The target is an ImmA/IrrE family metallo-endopeptidase from Corynebacterium argentoratense, or possibly one domain of it. The site is a mostly helical surface, with a little strand and loop, that mixes nonpolar and charged side chains. The binder is a 114-residue nanobody. Nothing here has been tested at the bench: both the structures and the changes in binding are computed predictions.

Target sequence: MVPRMKRVGVMTTISSPELEAAAQDLGVRIISHTGGRRGYYDEKTRTISLRTDLEGRYYRCTLAHELGHAIFGHDRCNDAHYERKADEWAAGILISASAYQFEETVHGPNRSIIAYNLDVTEHMLSVWLDIVQRKGLLPVV

Starting nanobody: QVQLVESGGGLVQAEGSLRLSCLVSGDVFSTASLGWYRQAPGKQREFVARINDEGSTNYADSVRGRFTISKDNSKKTLYLQMGSLQPEDTAVYYCRLIEQLRYWGQGTQVTVSS

Co-folded model of the target and the binder:
């Protein structure tokens, strides 16, 4: 039996290769490092560094988060406002409201399953859900 | 949809000056991160300058000290003041709402002659 799925989320979400291309288009270099934090962004050099062990959704979410810092020109580390803004921007480009609604309809409000199927971390899904709840709005088709 | 319309390009002699303008439609101008990019023939698109929503600026090393990015919120217009132009600055220049990763404007041609 073929699942009844709308192809809504595929057209609106951004892939890791697309994020890498966006960084290049914005003049942002991507390099790697071992150990320590998953990622960081240096505004002076316009460089994102990602930890070498990141795979799948962790790579995707970390890259999107650091690209958020680059988009907004964040020039200070350990700034809670900058971290939240980067997270919220990343959540908005990684998660489609229609794709979330489809997954919730099929699987219920199971964050682990939904995050996996949306190819994001549970943290990133939580960021997205907090945005939706603060605005008092669930996605409508 | 936000639209961006670049203007102000043209032919200019080396060491000359030119000011590019970018009119941004919509209500997002004052809170947006905005930038200028350029693409020379046969080359990849490259970053030129960015101004964020707090007014902080950043420039590519190749233009630092010669170009100035600015914006006028009342006119919803982004500017690039280009000075000390060199033939290497010849390119199509694009303004951009950087937060929207997939949108590019049509660009304006700048040609710097020797």
């Amino acid at each position: 039996m073929v699942p009844r799925m709308k192809r809504v989320g595929v057209m609106t979400t951004i892939s890791s290769p697309e994020l890498e291309a966006a960084a290049q288009d914005l003049g942002v270099r991507i390099i790697s490092h071992t150990g320590g934090r998953r990622g960081y962004y240096d505004e002076k050099t316009r460089t994102i560094s990602l930890r070498t062990d990141l795979e799948g959704r962790y790579y995707r979410c970390t890259l999107a988060h650091e690209l958020g810092h680059a988009i907004f020109g964040h020039d200070r580390c350990n700034d809670a406002h900058y971290e939240r803004k980067a997270d919220e921007w990343a959540a908005g480009i990684l998660i489609s409201a229609s794709a979330y609604q489809f997954e919730e309809t099929v699987h219920g409000p199971n964050r682990s399953i939904i995050a996996y199927n949306l190819d994001v971390t549970e943290h990133m899904l939580s960021v997205w859900l907090d945005i939706v709840q603060r605005k008092g709005l669930l996605p409508v088709v | 949809q936000v639209q961006l319309v670049e203007s102000g390009g043209g032919l200019v002699q080396a060491e000359g000056s030119l000011r590019l303008s970018c009119l941004v439609s919509g209500d997002v101008f004052s809170t947006a991160s905005l930038g200028w990019y350029r693409q020379a023939p046969g080359k990849q698109r490259e970053f030129v300058a960015r101004i964020n929503d707090e007014g902080s600026t950043n420039y590519a090393d190749s233009v630092r000290g010669r170009f100035t990015i600015s914006k006028d919120n009342s006119k919803k217009t982004l500017y690039l003041q280009m000075g000390s132009l060199q033939p290497e600055d010849t390119a199509v220049y694009y303004c951009r709402l950087i937060e929207q990763l997939r949108y590019w404007g049509q660009g304006t041609q700048v040609t710097v002659s020797s």

Numbering runs sequentially along each chain and follows no antibody scheme. The nanobody's three binding loops, CDR1, CDR2 and CDR3, meet the target around its Leu26, Ile71, Phe72 and Trp89, with help from the framework. Each trial changes the running best, which at first is the starting nanobody.

Problem: What does Q100M+R102K do in CDR3? Binder Gln100 has no lasting contact with the target. Arg102 forms a salt bridge with target Glu18 and a hydrogen bond to the backbone of target Thr13.

Solution: The modelled interaction gets stronger, and this becomes the running best. Lys102 keeps the salt bridge but not the hydrogen bond, and Met100 makes no lasting contact either. Elsewhere, binder Ser33 now meets target Phe72, and binder Glu54 meets target Tyr82. The nanobody may sit more snugly, but neither replacement can be credited alone.

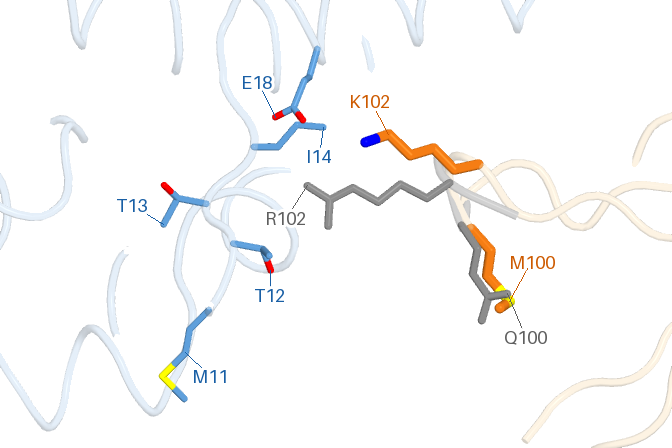
Q100M+R102K near target Thr13, Ile14 and Glu18, with old side chains in gray, new ones in orange and target residues in blue. Throughout, dashed lines are the polar contacts of just the one model drawn; a bond that most other predictions lack is treated as absent in the text.

Problem: How does E99I fare? Glu99, in CDR3, lies against target Phe72 and Trp89, and its backbone hydrogen-bonds to Trp89.

Solution: It is expected to hurt badly, and the model can no longer place the nanobody reliably. Aromatic neighbors might seem to suit isoleucine, but it branches right beside the backbone, which could disturb the loop and its hydrogen bond.

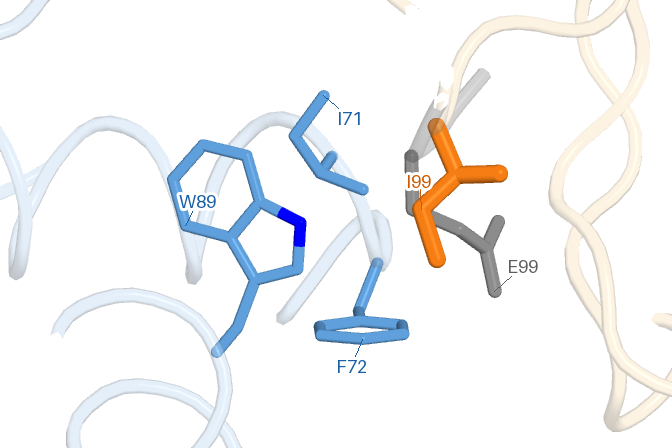
E99I with target Ile71, Phe72 and Trp89.

Problem: What happens with N58Y in CDR2? Binder Asn58 hydrogen-bonds to the side chain and backbone of target Glu43, and rests against Glu43 and Arg46.

Solution: This is a much poorer predicted binder, with no dependable binding position. A small amide can donate and accept hydrogen bonds at close range, and tyrosine's long ring probably cannot reproduce that geometry.

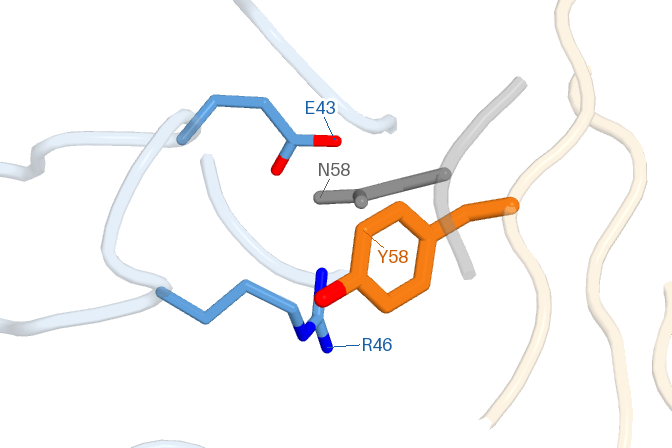
N58Y with target Glu43 and Arg46.

Problem: What about N52Y+D53E, also in CDR2? Binder Asn52 hydrogen-bonds to the backbone of target Phe72, while Asp53 forms a salt bridge with target Lys85.

Solution: The modelled interaction gets far weaker, and the arrangement of the complex becomes uncertain. Tyrosine may be too bulky so near the target's backbone, though this trial cannot separate its effect from that of the longer acid.

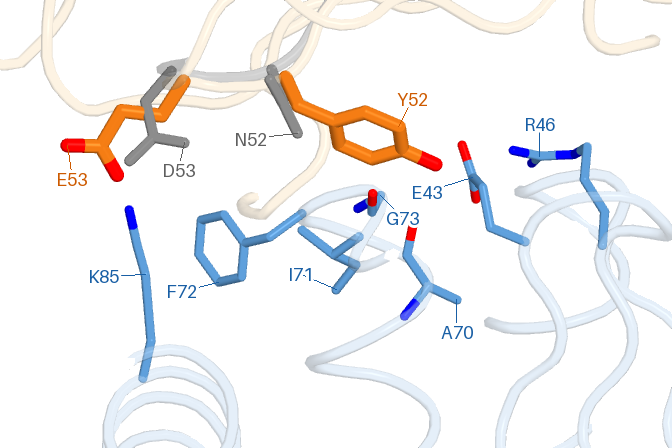
N52Y+D53E laid onto the earlier design's pose, near target Phe72, Gly73 and Lys85.

Problem: Where does K102P lead? Lys102, in CDR3, pairs with the opposite charge of target Glu18.

Solution: Predicted binding falls sharply, and no trustworthy placement emerges. Proline removes the charge, but it also restricts the backbone and lacks an amide hydrogen, so the damage may come from reshaping CDR3.

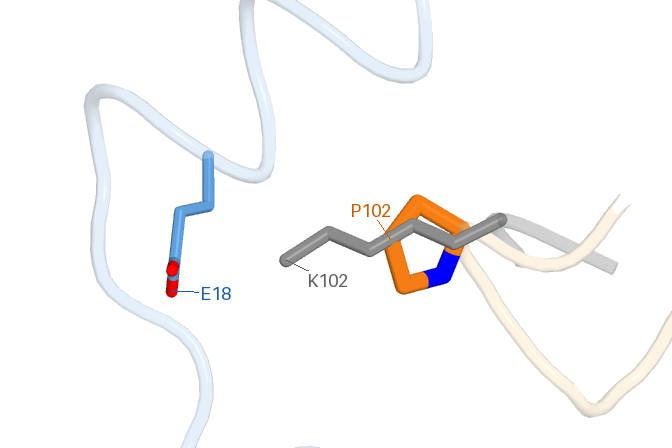
K102P with target Glu18.

Problem: What is the effect of D53E+K102H? Both binder residues make salt bridges, Asp53 with target Lys85 and Lys102 with target Glu18.

Solution: The pair is expected to hurt. Glu53 still reaches Lys85, whereas His102, shorter than lysine and mostly neutral, has no persistent partner. Either replacement could be responsible. Since Glu53 is compatible with a bound complex here, tyrosine looks the likelier cause of the collapse with N52Y+D53E.

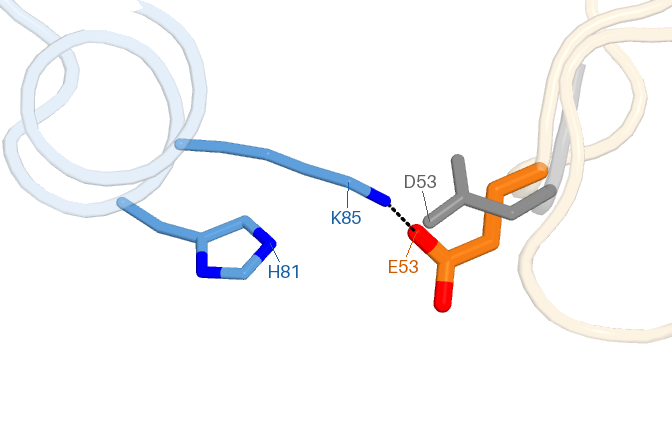
D53E with target His81 and Lys85.

Problem: How does the interface respond to L101F? Leu101, in CDR3, nestles against target Ala22 and Trp89.

Solution: The variant is a far poorer predicted binder, and the model is unsure where it sits. Both side chains are nonpolar, so shape is the likely issue: a rigid, flat ring may not fit the space that leucine fills between these helices.

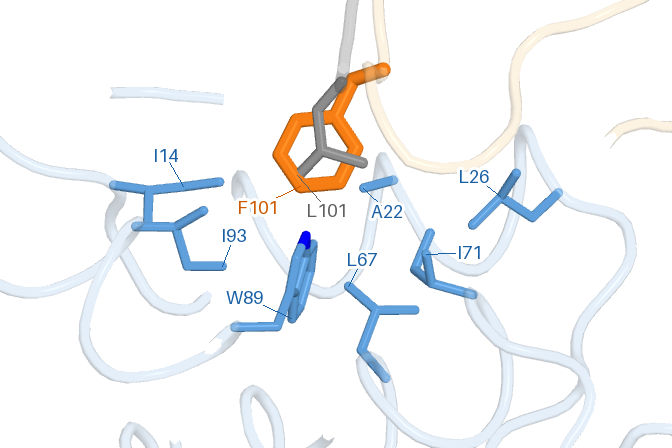
L101F among target Ala22, Leu26, Ile71, Trp89 and Ile93.

Problem: What does R50P do in CDR2? Binder Arg50 forms a salt bridge with target Glu43 and touches Gly73, while lying near another positive charge, target Arg46.

Solution: The modelled interaction weakens, and the nanobody shifts on the target. Pro50 touches Phe72, and the framework finds new contacts: binder Tyr37 with the Ile71 backbone, Arg45 with Asp25, and Phe47 with Glu43. However, binder Ser33 lets go of Ile71, and Asn52 loses its hydrogen bond to Phe72. These losses and the missing salt bridge seem to outweigh any relief from charge repulsion.

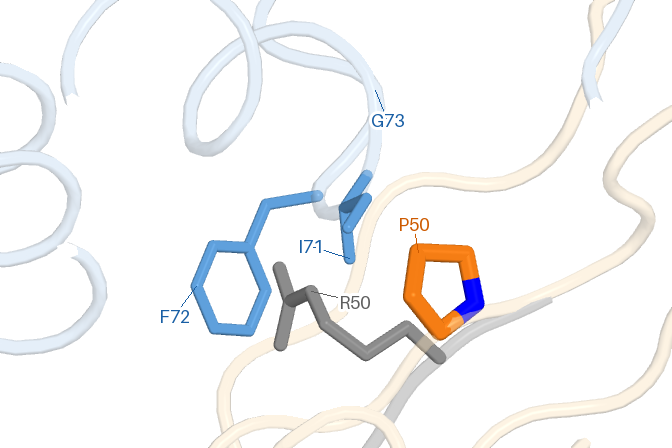
R50P with the old binder laid onto the new pose, near target Ile71, Phe72 and Gly73.

Problem: How does E99Q compare? Binder Glu99 still touches target Phe72 and Trp89, with its backbone hydrogen-bonded to Trp89.

Solution: This replacement is expected to help and joins the running best. Gln99 keeps the hydrogen bond and the Phe72 contact, and binder Arg96 gains a hydrogen bond to the backbone of target Asp25. Glutamine preserves the shape that isoleucine altered, while shedding a charge that is probably costly to bury beside aromatic rings. Binder Glu54 no longer leans on Tyr82, and Lys102 loses its salt bridge to Glu18, so that bridge appears dispensable.

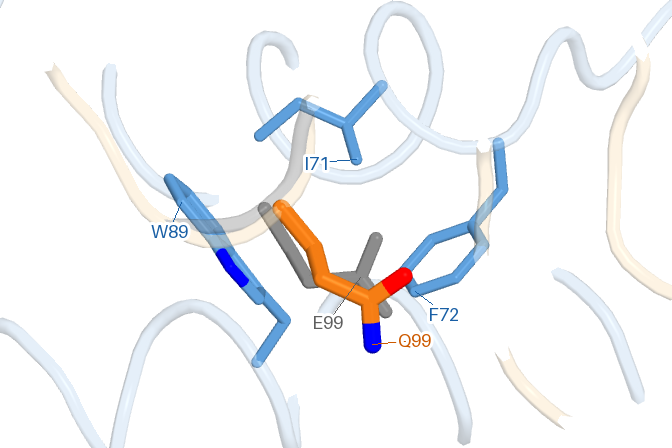
E99Q with target Ile71, Phe72 and Trp89.

Problem: What comes of S33T in CDR1? Binder Ser33 hydrogen-bonds to the backbone of target Ile71 and sits against Ile71 and Phe72.

Solution: The result is a poorer predicted binder. Thr33 only grazes those residues, and binder Asn58 loosens its hold on target Glu43. Binder Glu54 trades a hydrogen bond to Tyr82 for one to His81. Threonine keeps the hydroxyl, but its extra methyl group may prevent the close approach that serine allows.

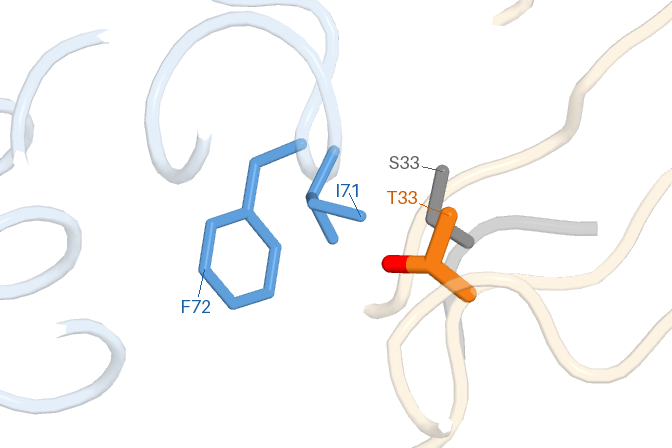
S33T with target Ile71 and Phe72.

Problem: What does R96W change? Arg96, at the base of CDR3, forms a salt bridge with target Asp25 and hydrogen-bonds to its backbone.

Solution: It is expected to hurt a great deal. Trp96 lies against Asp25 and Leu26 but makes neither polar interaction. Binder Phe47 and Asn58 gain contacts, while Tyr37 loses its hydrogen bond to the Leu26 backbone and Glu54 its bond to Tyr82. Added nonpolar surface is apparently a poor exchange for a positive partner at Asp25.

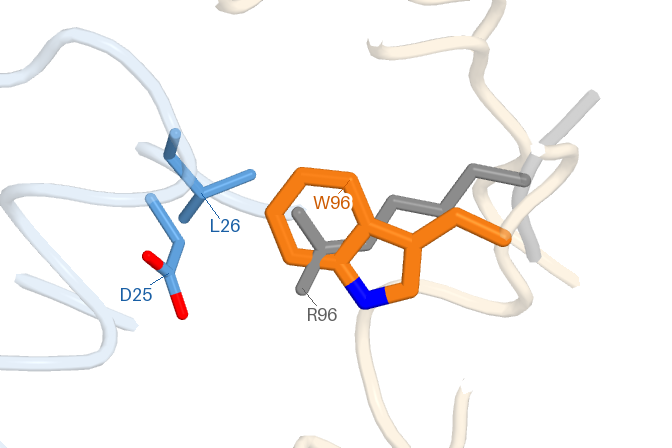
R96W with target Asp25 and Leu26.

Problem: How does N52F+Q99F turn out? Binder Asn52 and Gln99 both touch target Phe72. Asn52 hydrogen-bonds to its backbone, and the backbone of Gln99 bonds to target Trp89.

Solution: The modelled interaction becomes much weaker, with no convincing docking. Added rings may crowd Phe72, and phenylalanine cannot supply asparagine's side-chain hydrogen bond. The share of each replacement is unknown.

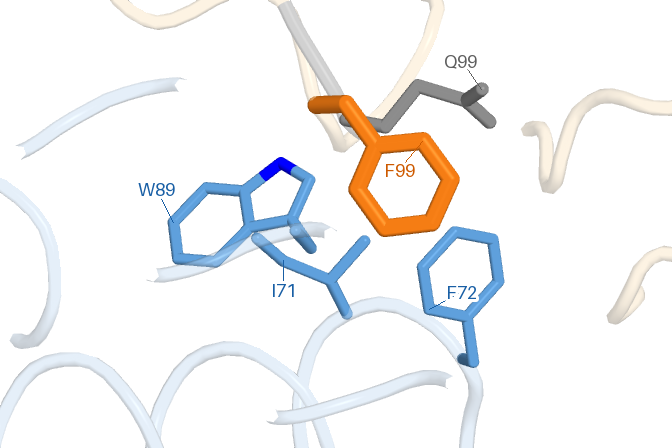
Q99F laid onto the earlier design's pose, near target Ile71, Phe72 and Trp89.

Problem: What follows from R50K+N52K in CDR2? Binder Arg50 pairs with target Glu43 near Arg46, and Asn52 touches target Phe72 and hydrogen-bonds to its backbone.

Solution: This is a much poorer predicted binder, whose position the model cannot settle. Lysine at 50 keeps the charge but lacks arginine's broad hydrogen-bonding tip, while lysine at 52 puts a long, charged chain in place of a compact amide. Either or both could upset the fit.

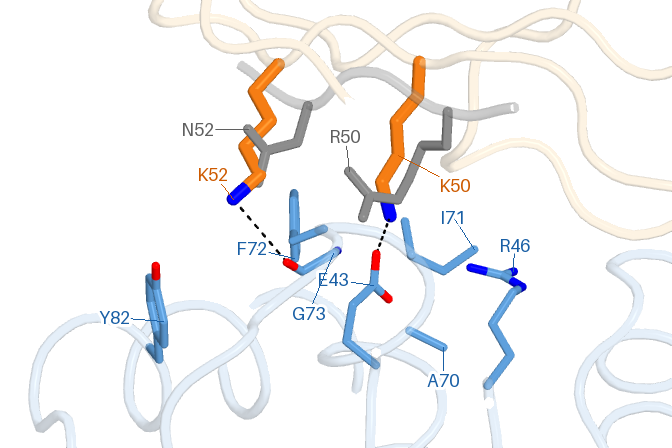
R50K+N52K near target Glu43, Arg46, Phe72 and Gly73.

Problem: What does I98L do? Ile98, in CDR3, makes nonpolar contact with target Leu26 and Ile71.

Solution: The modelled interaction strengthens, giving a new running best. Leu98 touches the same residues, and neighboring Gln99 now rests against target Trp89. Leucine is the same size but branches farther from the backbone, which may let the loop settle more closely.

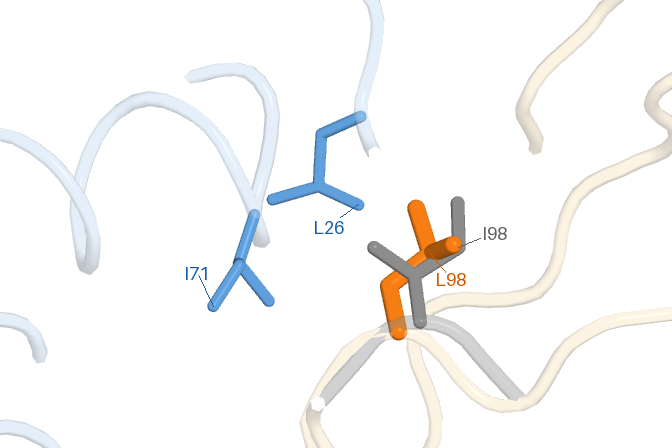
I98L with target Leu26 and Ile71.

Problem: And what about L98W? Binder Leu98 occupies the nonpolar patch formed by target Leu26 and Ile71.

Solution: Predicted binding drops steeply. Trp98 still touches both, and binder Arg50 gains a hydrogen bond to the backbone of target Ala70. But Gln99 loses its contact with Trp89, backbone hydrogen bond included. The large ring probably pushes that part of CDR3 away.

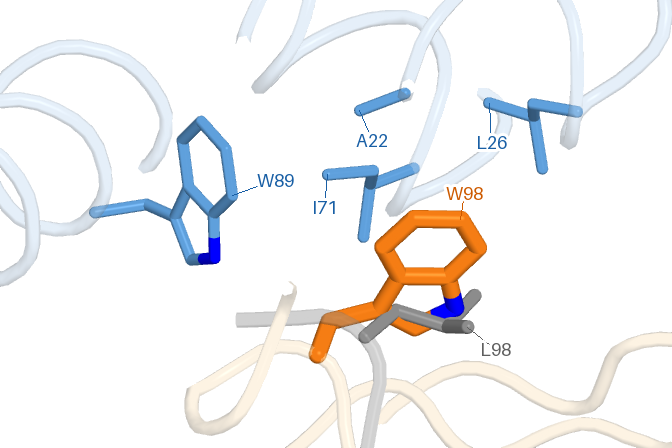
L98W with the old binder laid onto the new pose, near target Ala22, Leu26, Ile71 and Trp89.

Problem: How does S33M+R50L perform? Binder Ser33 touches target Ile71 and Phe72 and hydrogen-bonds to the Ile71 backbone. Arg50 forms its salt bridge with target Glu43, near Arg46.

Solution: The combination is expected to hurt severely, leaving the nanobody without a reliable placement. Methionine has no hydroxyl and leucine has no charge, so lost polar interactions are a plausible cause, though the two effects cannot be separated.

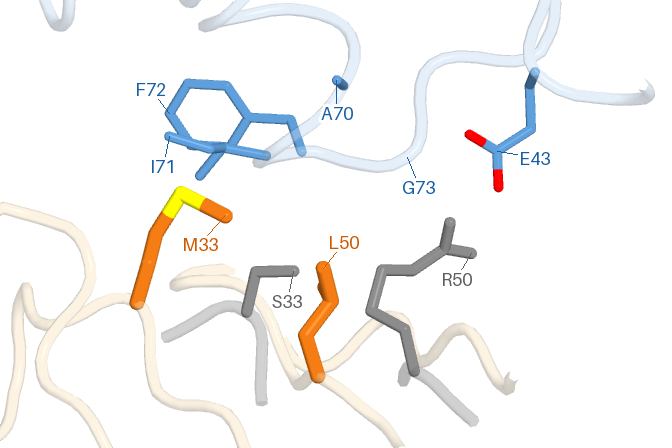
S33M+R50L near target Glu43, Ile71, Phe72 and Gly73.

The best design overall carries I98L+E99Q+Q100M+R102K, all in CDR3. It is a far better predicted binder than the start, and the model is confident of its interface.

Final nanobody: QVQLVESGGGLVQAEGSLRLSCLVSGDVFSTASLGWYRQAPGKQREFVARINDEGSTNYADSVRGRFTISKDNSKKTLYLQMGSLQPEDTAVYYCRLLQMLKYWGQGTQVTVSS

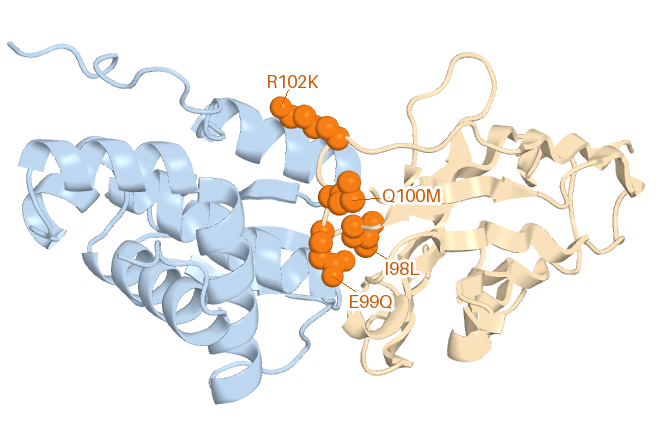
The whole final complex, with the target in pale blue, the binder in pale orange and the side chains that differ from the start as orange spheres.

For this target, the predictions favor medium-sized nonpolar side chains at the center: binder Leu98 against target Leu26 and Ile71, and Leu101 against Ala22 and Trp89. Between them, position 99 does best as neutral glutamine, touching Phe72 and Trp89 with its backbone bonded to Trp89. Met100 and Lys102 make no lasting contact in the final complex, and their separate value is unknown.

Around that center, the predictions favor small polar residues that reach the target's backbone: Ser33 for Ile71, Asn58 for Glu43 and Asn52 for Phe72, although position 52 was never changed alone. They also favor keeping binder Arg96 at target Asp25 and Arg50 at Glu43, and every design that improves retains Asp53 opposite Lys85. The things to avoid are aromatic rings at 58, 96, 98 and 101, branching beside the backbone at 33 and 99, and proline at 50 and 102. The modelled gains come from conservative changes that largely preserve side-chain size.